Reading an antibody interface on a thermonuclease family protein

The surface covered by the antibody in this study is mostly loops, with a few strand residues and a short stretch of helix. It belongs to a thermonuclease family protein from a Solirubrobacterales bacterium, and it mixes exposed tyrosines and aliphatic side chains with many charged groups. All structures and outcomes here are computed, so "stronger" and "weaker" describe predictions and never a measured affinity.

Target sequence: MAKVDRVVDGDTAKVFVNGQDEYVRYIGIDTPESVKEGAPVECYGKEASRYNEQLLARNPQVRLVFDREKRDQYGRLLAYVYSGPILLQSELLRGGYATTLEIPPNTSKADQFAELESEAREAGRGLWSAC

Starting antibody Fv: VH: QVQLQESGPGLVAPSQSLSITCTVSGFTPLFYIDNWVRQPPGKGLEWLGMIRSDGVTDYNSALKSRLSISKDNSKSQVFLKMNSLHTDDTARYYCARITDKMKAYWGQGTTVTVSS VL: DIVLTQSPASLSASVGETVTITCRASGNILEYLAWYQQKQGKSPQLLVYYASRLADGVPSRFSGSGSGTQYSLKINSLQPDDFGSYYCQHSYPPYTFGGGTKLEIK

The predicted pose of the binder on its target:
């Protein structure tokens, strides 16, 4: 179990786990850039970041489920992130807040995520109509 | 707008040390890797090493004994030091920042000539 | 350490043609492969990352593909601006470059 300290953007959060601060990068998805410090925010980036916050608002305790590779080249934990029964990646895709980003070897849910992305795109949800 | 600029000595004698500074201006994200890459005249790109946003370094194994990469976050600067220079170290030296969103920013490079 | 072998080392082609450049890795690199373009006198520019994803602003006539140890960059309908050098790179530390491919106008 990990406690979310804050959302960084739509696919990244800062958590406290095993007595340490960690950054978690959500496996299998990519959200538009929402962090601004002199650089332009991408279309629907703030919406994705806000939705990530909303998904965590009622329960900031999350379960991190790892795939084959536990950390990326930036030192972040790579995980599927569950808030209770809710898989955050699935909700972000379903709502049109994210696109798929499948990076081997962490592809265990690739087919599932591709279907959710396709559904959101065909329905014109979120970024698929606003951008 | 993110910009990188290399500043180096131009001409250096063999057996001496090379020091190059990369100055980064504009937005700095939480996650990135700063790379040093060189290109001898008329030849290809050679990766020298990197420093990650959290300070972790890695180096080209063939050059590792001569290289040191460090940074000063307060000045937004990244440093390359190479010892025991040889004429074969003559090259254009680049710094490049690659972010976790796969945005790639390259400096224009600075030429270093190692000659007596 | 991974060694990347590019072929061909040099290629001549005409505007409008389609060309393919290959990059062979000495071991499985799990699609951690980038392609860079470098025009003479300029800094390298990222074209492709994660083997097949186009970087921002890169025209769709560029495409990357491959898996395991075999990768390629395809350029459809060559434009005058496409001539220059192309490098593959193992995009996981150590970030080794291939030897390069020079694409020249015929």
């Amino acid at each position: 179990m990990a406690k979310v300290d804050r959302v960084v953007d739509g696919d990244t959060a800062k958590v406290f786990v095993n007595g340490q601060d960690e950054y978690v990068r959500y496996i299998g998805i990519d959200t538009p850039e929402s962090v601004k410090e002199g650089a332009p925010v991408e279309c629907y980036g703030k919406e994705a970041s806000r939705y990530n916050e909303q998904l965590l608002a009622r329960n900031p305790q999350v379960r991190l489920v790892f795939d084959r590779e536990k950390r990326d080249q930036y030192g972040r934990l790579l995980a599927y992130v569950y808030s209770g029964p809710i898989l955050l990646q699935s909700e972000l895709l379903r709502g049109g807040y994210a696109t798929t980003l499948e990076i081997p070897p962490n592809t265990s849910k690739a087919d599932q995520f591709a279907e959710l992305e396709s559904e959101a795109r065909e329905a014109g949800r979120g970024l698929w109509s606003a951008c | 707008q993110v910009q990188l600029q290399e500043s180096g000595p131009g001409l250096v004698a063999p057996s001496q040390s090379l020091s190059i500074t990369c100055t980064v201006s504009g937005f700095t994200p939480l996650f990135y890797i700063d790379n040093w890459v060189r290109q001898p005249p008329g030849k290809g790109l050679e990766w020298l090493g990197m420093i990650r946003s959290d300070g972790v370094t890695d180096y080209n194994s063939a050059l590792k004994s001569r290289l040191s990469i460090s940074k000063d976050n307060s000045k937004s600067q990244v440093f390359l030091k190479m010892n025991s220079l040889h004429t074969d170290d003559t090259a254009r030296y680049y710094c490049a920042r690659i972010t976790d969103k796969m945005k790639a920013y390259w400096g224009q490079g600075t030429t270093v000539t190692v000659s007596s | 350490d991974i060694v990347l072998t590019q072929s061909p080392a040099s290629l001549s082609a005409s505007v409008g043609e389609t060309v393919t450049i290959t990059c062979r890795a000495s071991g499985n690199i799990l699609e951690y492969l980038a392609w860079y373009q470098q025009k003479q006198g300029k800094s390298p520019q990222l074209l492709v990352y994660y083997a097949s994803r186009l970087a921002d602003g890169v025209p769709s006539r560029f495409s990357g593909s491959g898996s395991g140890t075999q990768y390629s960059l395809k350029i459809n309908s060559l434009q005058p601006d496409d001539f220059g050098s192309y490098y593959c790179q193992h995009s996981y530390p150590p970030y080794t470059f291939g030897g390069g491919t020079k694409l020249e106008i015929k």

Residues are numbered sequentially along each chain, without an antibody numbering scheme. Each mutant is built on the baseline, the best design so far, and compared with it. Its substitutions arrive together, so their individual effects can only be inferred.

What happens with heavy-chain F31R and Y32R plus light-chain E31K?

Result: Predicted binding is much weaker. In the baseline, heavy-chain F31 in CDR-H1 lies against target Y23, Y74 and R76, its neighbor Y32 grazes target Y74, and light-chain E31 meets target P104. The mutant cannot be placed reliably, so its contacts are unknown. Replacing an aromatic ring with a positive charge beside target R76 is a plausible liability.

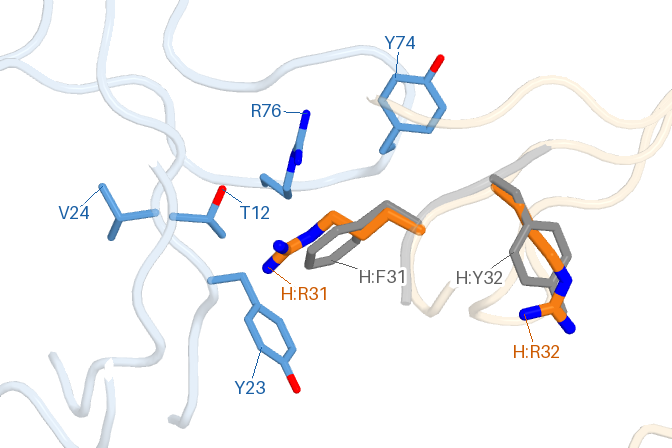
Heavy-chain F31R and Y32R are overlaid on the baseline pose near target Y23, Y74 and R76, with old side chains gray, new ones orange and target residues blue. Dashes in these pictures mark polar contacts in a single prediction; a bond that most other predictions lack is treated as absent in the text.

How do heavy-chain F31L, R52S and T99D fare?

Result: This mutant comes out far behind in the prediction, with no dependable binding geometry. All the replaced residues contact target Y74. F31 and R52 rest against it, and T99 hydrogen-bonds to it through its own backbone. R52, in CDR-H2, also bonds to the backbone of target Q73, which a short serine probably cannot reach.

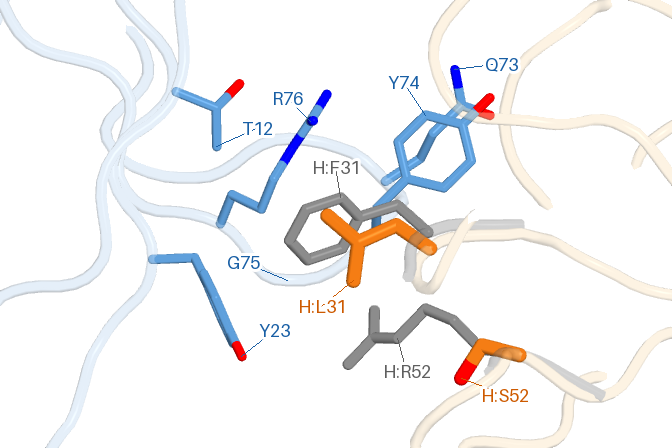
Heavy-chain F31L and R52S are overlaid on the baseline pose beside target Y23, Q73, Y74 and R76.

What follows from heavy-chain F27A and R52I with light-chain S91D?

Result: The combination is predicted to impair binding severely. Heavy-chain F27 in CDR-H1 spans target V35, K36 and E37, whereas alanine reaches only E37. Heavy-chain I52 loses the hydrogen bond to target Q73 and only skims Q73 and Y74. Light-chain position 91 stays marginal, so the heavy-chain losses are the likelier cause.

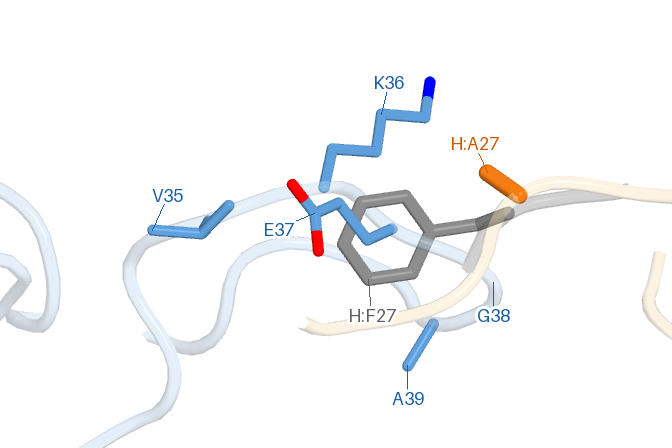
Heavy-chain F27A is shown beside target V35, K36 and E37.

What about heavy-chain F27Y and K103R with light-chain S91D?

Result: The mutant is expected to be a stronger binder and becomes the baseline, carrying all three substitutions forward. Heavy-chain K103 in CDR-H3 hardly reaches target E42, but arginine, with its longer reach and broad charged tip, forms a salt bridge there. Heavy-chain Y27 keeps a ring against target V35 and E37, trading K36 for G38 and A39. Light-chain D91 still only brushes target Q73. The salt bridge is an appealing explanation, though it is not tested alone.

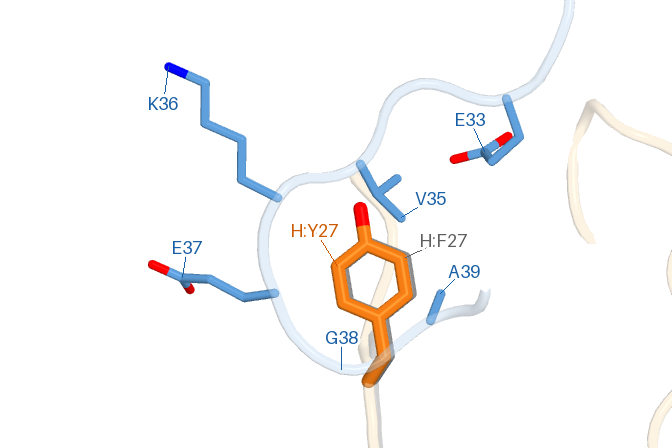
Heavy-chain F27Y is shown along target V35 through A39.

How does heavy-chain F31M do alongside light-chain Y50F and R53K?

Result: These changes are predicted to be highly damaging, and the model settles on no trustworthy complex. Methionine removes the heavy-chain ring that now contacts target T12, Y23, Y74 and R76. In CDR-L2, light-chain Y50 covers target L101 and I103, while R53 touches L101 and bonds to the target T100 backbone. Even conservative-looking substitutions may disturb such a fit.

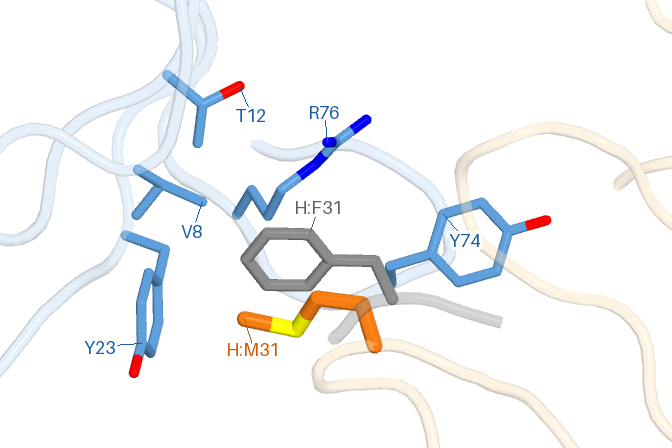
Heavy-chain F31M is shown among target T12, Y23, Y74 and R76.

What is the effect of heavy-chain Y32I with light-chain L30F and Y95W?

Result: Predicted binding is weaker. Light-chain Y95 in CDR-L3 hydrogen-bonds to target Q73, but tryptophan makes no lasting contact, although light-chain P93 now meets Q73. Heavy-chain position 32 remains peripheral to target Y74, as does light-chain position 30 to target P104. The lost bond may contribute, and the bulkier rings add no firm contact of their own.

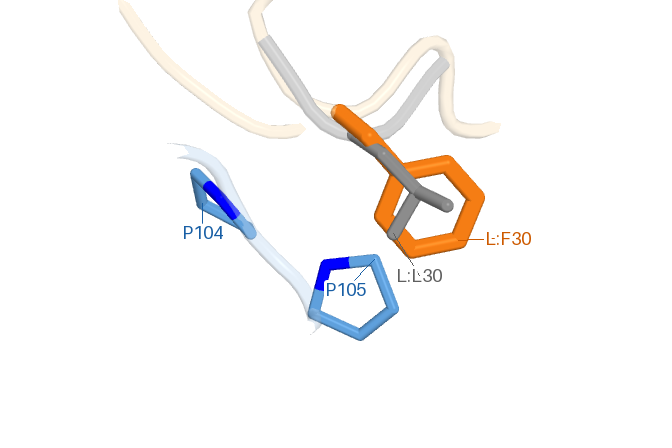
Light-chain L30F is shown near target P104 and P105.

Where does heavy-chain F31S with light-chain L30I and Y50L land?

Result: It falls far behind in the prediction, and its placement is uncertain. Light-chain L30 has little contact to lose. The other substitutions remove the heavy-chain ring against target Y23 and Y74 and the light-chain ring against target L101 and I103, probably leaving both patches poorly covered.

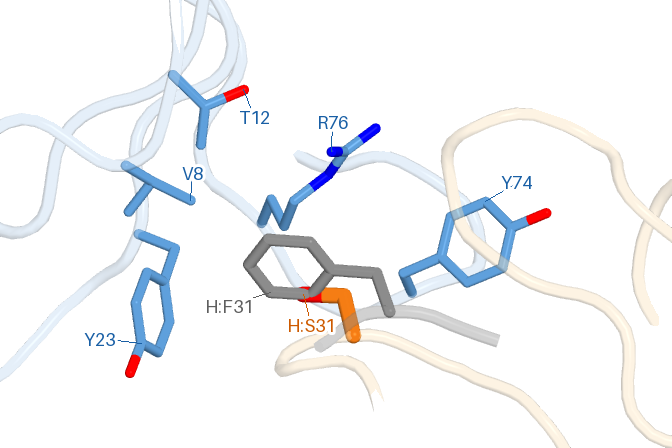
Heavy-chain F31S is shown with target T12, Y23, Y74 and R76.

What do heavy-chain I33G and light-chain E31I and Y32R do?

Result: Together they are predicted to improve binding, and all enter the baseline. In CDR-L1, light-chain R32 gives up tyrosine's contact with target I103 but forms a salt bridge with target E69 and a hydrogen bond to the P104 backbone. Light-chain I31 settles against target I103 and P104, a nonpolar surface that glutamate only grazes. Heavy-chain G33 surrenders most of isoleucine's contact with target Q73 and Y74, while heavy-chain K101 gains contact with target E33. The better chemical match in CDR-L1 may outweigh the loss.

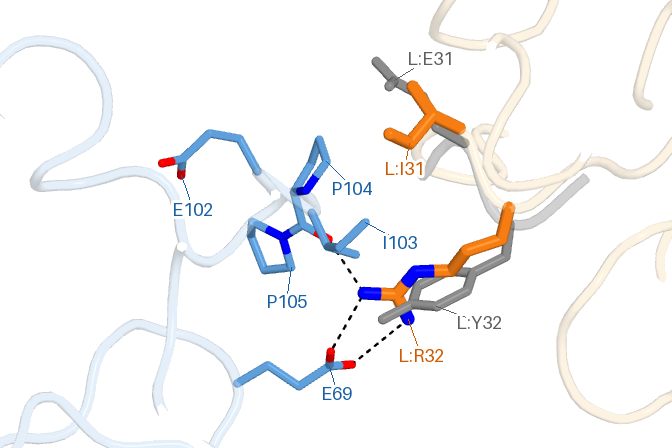
Light-chain Y32R and E31I are shown with target E69, I103 and P104.

How do heavy-chain R52Y and T99R with light-chain Y92R compare?

Result: A much weaker binder is expected, with no credible pose to inspect. In the baseline, heavy-chain R52 and T99 hydrogen-bond to target Q73 and Y74, respectively, and light-chain Y92 leans on Q73. Reshaping all three may disrupt the fit around this target loop.

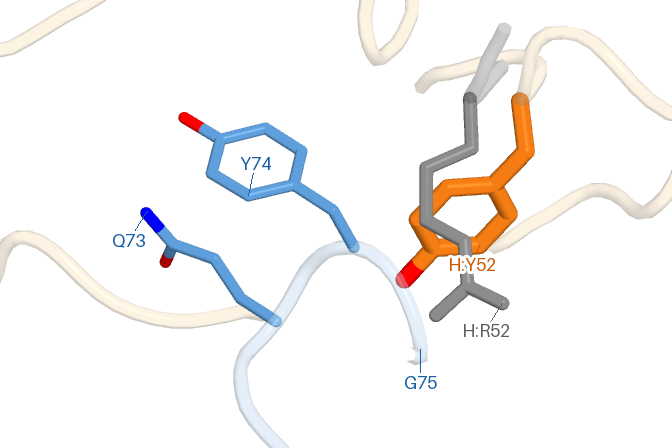
Heavy-chain R52Y is overlaid on the baseline pose beside target Q73, Y74 and G75.

What comes of heavy-chain F31G with light-chain R53K and D91N?

Result: Predicted binding is far weaker. Heavy-chain G31 has no side chain to cover target Y23 and R76 and scarcely meets Y74. Light-chain K53 keeps contact with target L101 but loses arginine's bond to the T100 backbone, while light-chain position 91 stays marginal. Heavy-chain P29 gains target E37 as heavy-chain K101 loses target E33. The missing ring and hydrogen bond are the likely costs.

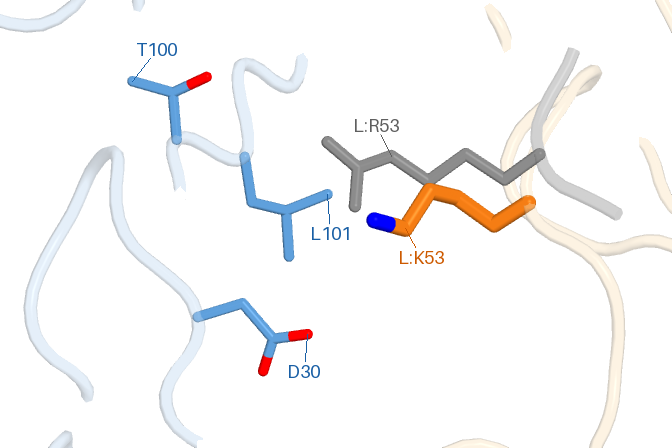
Light-chain R53K is shown near target D30, T100 and L101.

What happens when heavy-chain F31W and R52V join light-chain L30K?

Result: The set is predicted to impair binding. Heavy-chain W31 keeps phenylalanine's partners and adds target V8 and T12. However, heavy-chain V52 retains only target Y74, losing the Q73 bond, and light-chain K30 loosens the contact with target P104. Heavy-chain L30 also loses target Y23, T99 its bond to target Y74, and K101 its contact with target E33. The larger ring may displace its neighbors, but the other substitutions could also be responsible.

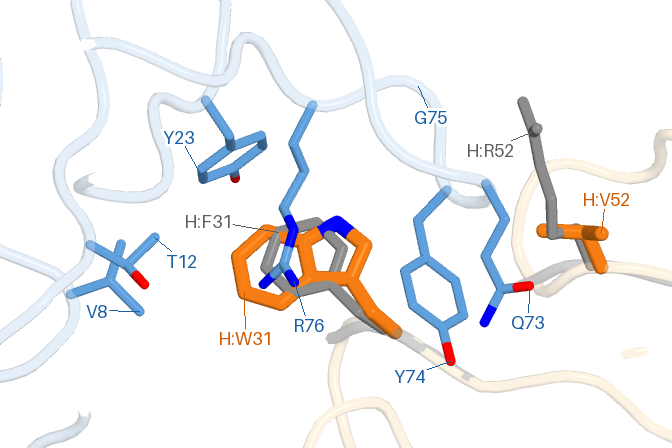
Heavy-chain F31W and R52V are shown with target V8, T12, Y23, Q73, Y74 and R76.

How do heavy-chain Y27F and D100L with light-chain D56L perform?

Result: The prediction puts them far behind. Heavy-chain L100 in CDR-H3 still touches target Y74 but cannot keep aspartate's salt bridge with target R76. Heavy-chain R103 loses its bridge to target E42, K101 loses target E33, and F27 contacts only target E37. Light-chain L56 removes a like charge near target E42, but any relief is apparently outweighed.

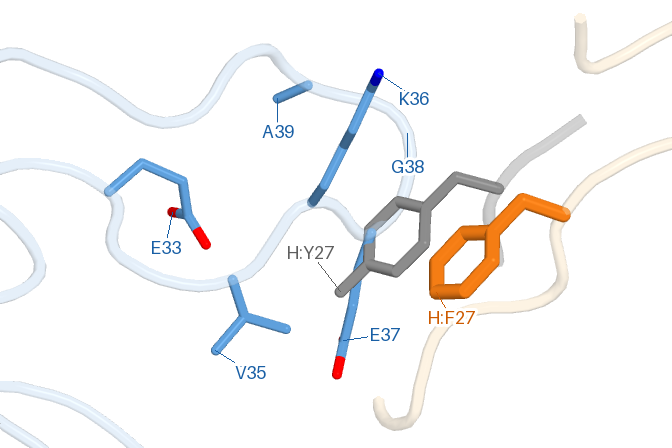
Heavy-chain Y27F is shown near target V35, K36 and E37.

What if heavy-chain Y27F comes with heavy-chain D58S and light-chain Y95K?

Result: This combination is predicted to be advantageous and becomes the baseline. Heavy-chain F27 lies along target K36, E37 and G38, compared with V35, K36 and E37 for tyrosine. Heavy-chain position 58 has no persistent target contact before or after. Light-chain K95 loses the hydrogen bond to target Q73, so that bond appears dispensable here, and light-chain P93 gains contact with Q73. These contacts do not clearly explain the gain.

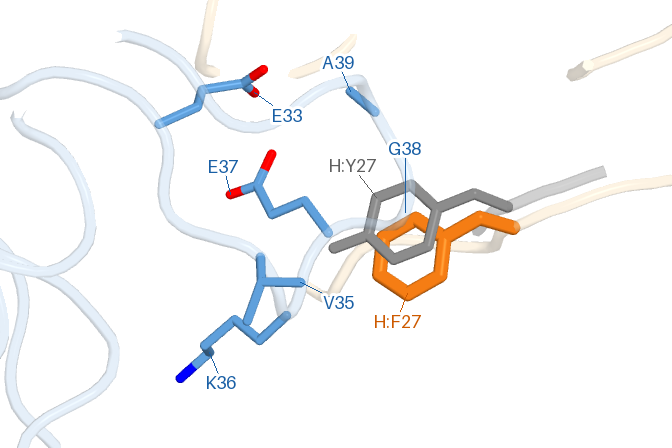
Heavy-chain Y27F is shown beside target K36, E37 and G38.

What results from heavy-chain F27Y and L30F with light-chain I31N?

Result: Predicted binding drops sharply. Heavy-chain Y27 shifts away from target K36 and E37 to cover G38, A39 and P40, while heavy-chain F30 keeps leucine's contacts with target V8 and Y23. Light-chain N31 still meets target P104, but it is polar, and light-chain L30 loses that proline. Poorer nonpolar coverage may matter, although these modest changes do not fully explain so large a drop.

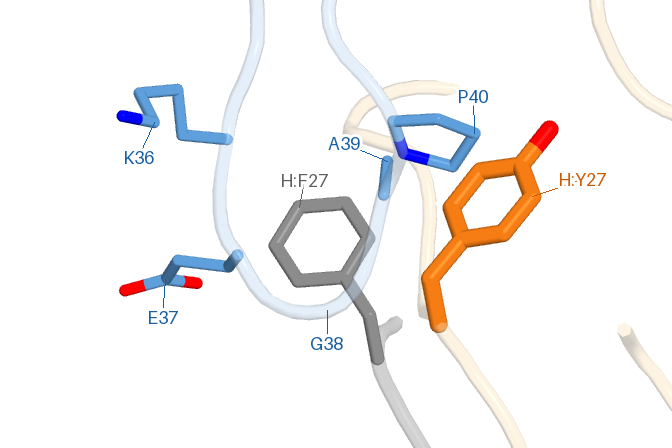
Heavy-chain F27Y is shown along target K36 through P40.

How does heavy-chain Y32I fare with light-chain R32S and R53S?

Result: The mutant is expected to bind much more weakly, and no reliable arrangement emerges. Heavy-chain Y32 only skirts target Y74, but light-chain R32 bonds to target E69 and the P104 backbone, and light-chain R53 to the target T100 backbone. Serine is uncharged and probably too short to replace either arginine.

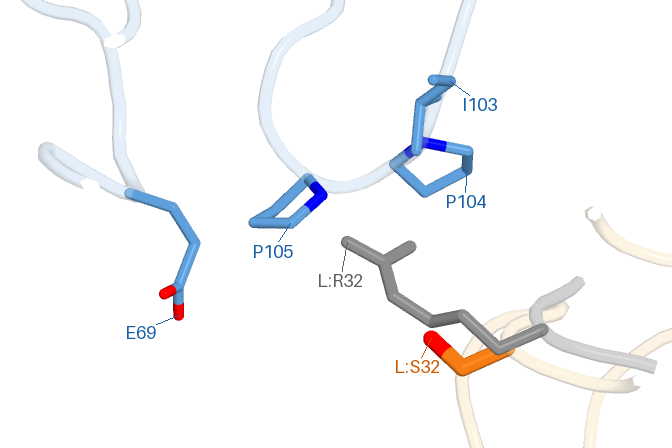
Light-chain R32S is shown with target E69, I103 and P104.

The best design overall is the baseline formed by heavy-chain Y27F and D58S with light-chain Y95K. Its modelled interface is confident, and its predicted binding is much stronger than at the start. With position 27 restored to phenylalanine, its net changes are heavy-chain I33G, D58S and K103R and light-chain E31I, Y32R, S91D and Y95K.

Its sequence is: VH: QVQLQESGPGLVAPSQSLSITCTVSGFTPLFYGDNWVRQPPGKGLEWLGMIRSDGVTSYNSALKSRLSISKDNSKSQVFLKMNSLHTDDTARYYCARITDKMRAYWGQGTTVTVSS VL: DIVLTQSPASLSASVGETVTITCRASGNILIRLAWYQQKQGKSPQLLVYYASRLADGVPSRFSGSGSGTQYSLKINSLQPDDFGSYYCQHDYPPKTFGGGTKLEIK

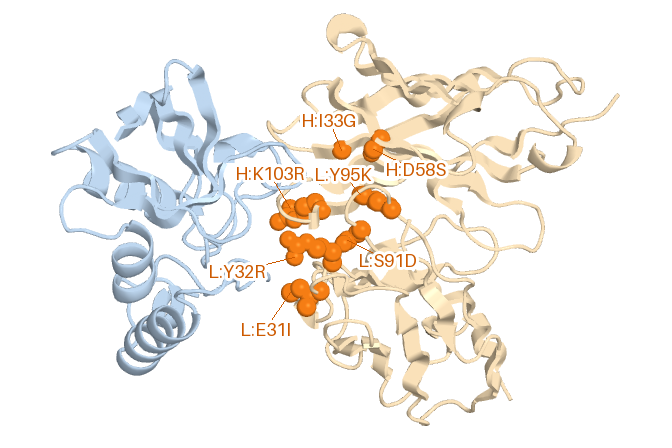
The whole final complex is shown with the target pale blue, the binder pale orange and side chains that differ from the start as orange spheres.

The predictions favor a firm hold around target Q73, Y74 and R76. Heavy-chain F31 supplies a ring against target Y23, Y74 and R76, R52 and T99 supply hydrogen bonds, and D100 pairs with target R76. Every mutant replacing one of these falls behind in the prediction, though always in company with other changes. Heavy-chain position 27 suits an aromatic ring near target E37, with no consistent preference between phenylalanine and tyrosine.

The predictions also favor long, positive side chains facing the target's acids: heavy-chain K101 at D11 and D30, heavy-chain R103 at E42 and light-chain R32 at E69. Light-chain R53 reaches the target T100 backbone, while light-chain Y50, L30 and I31 give nonpolar cover to target L101, I103 and P104. The changes they disfavor are those that shrink the central rings, shorten the hydrogen-bonding arginines, remove the charge opposite target R76 or put polar groups at light-chain positions 30 and 31.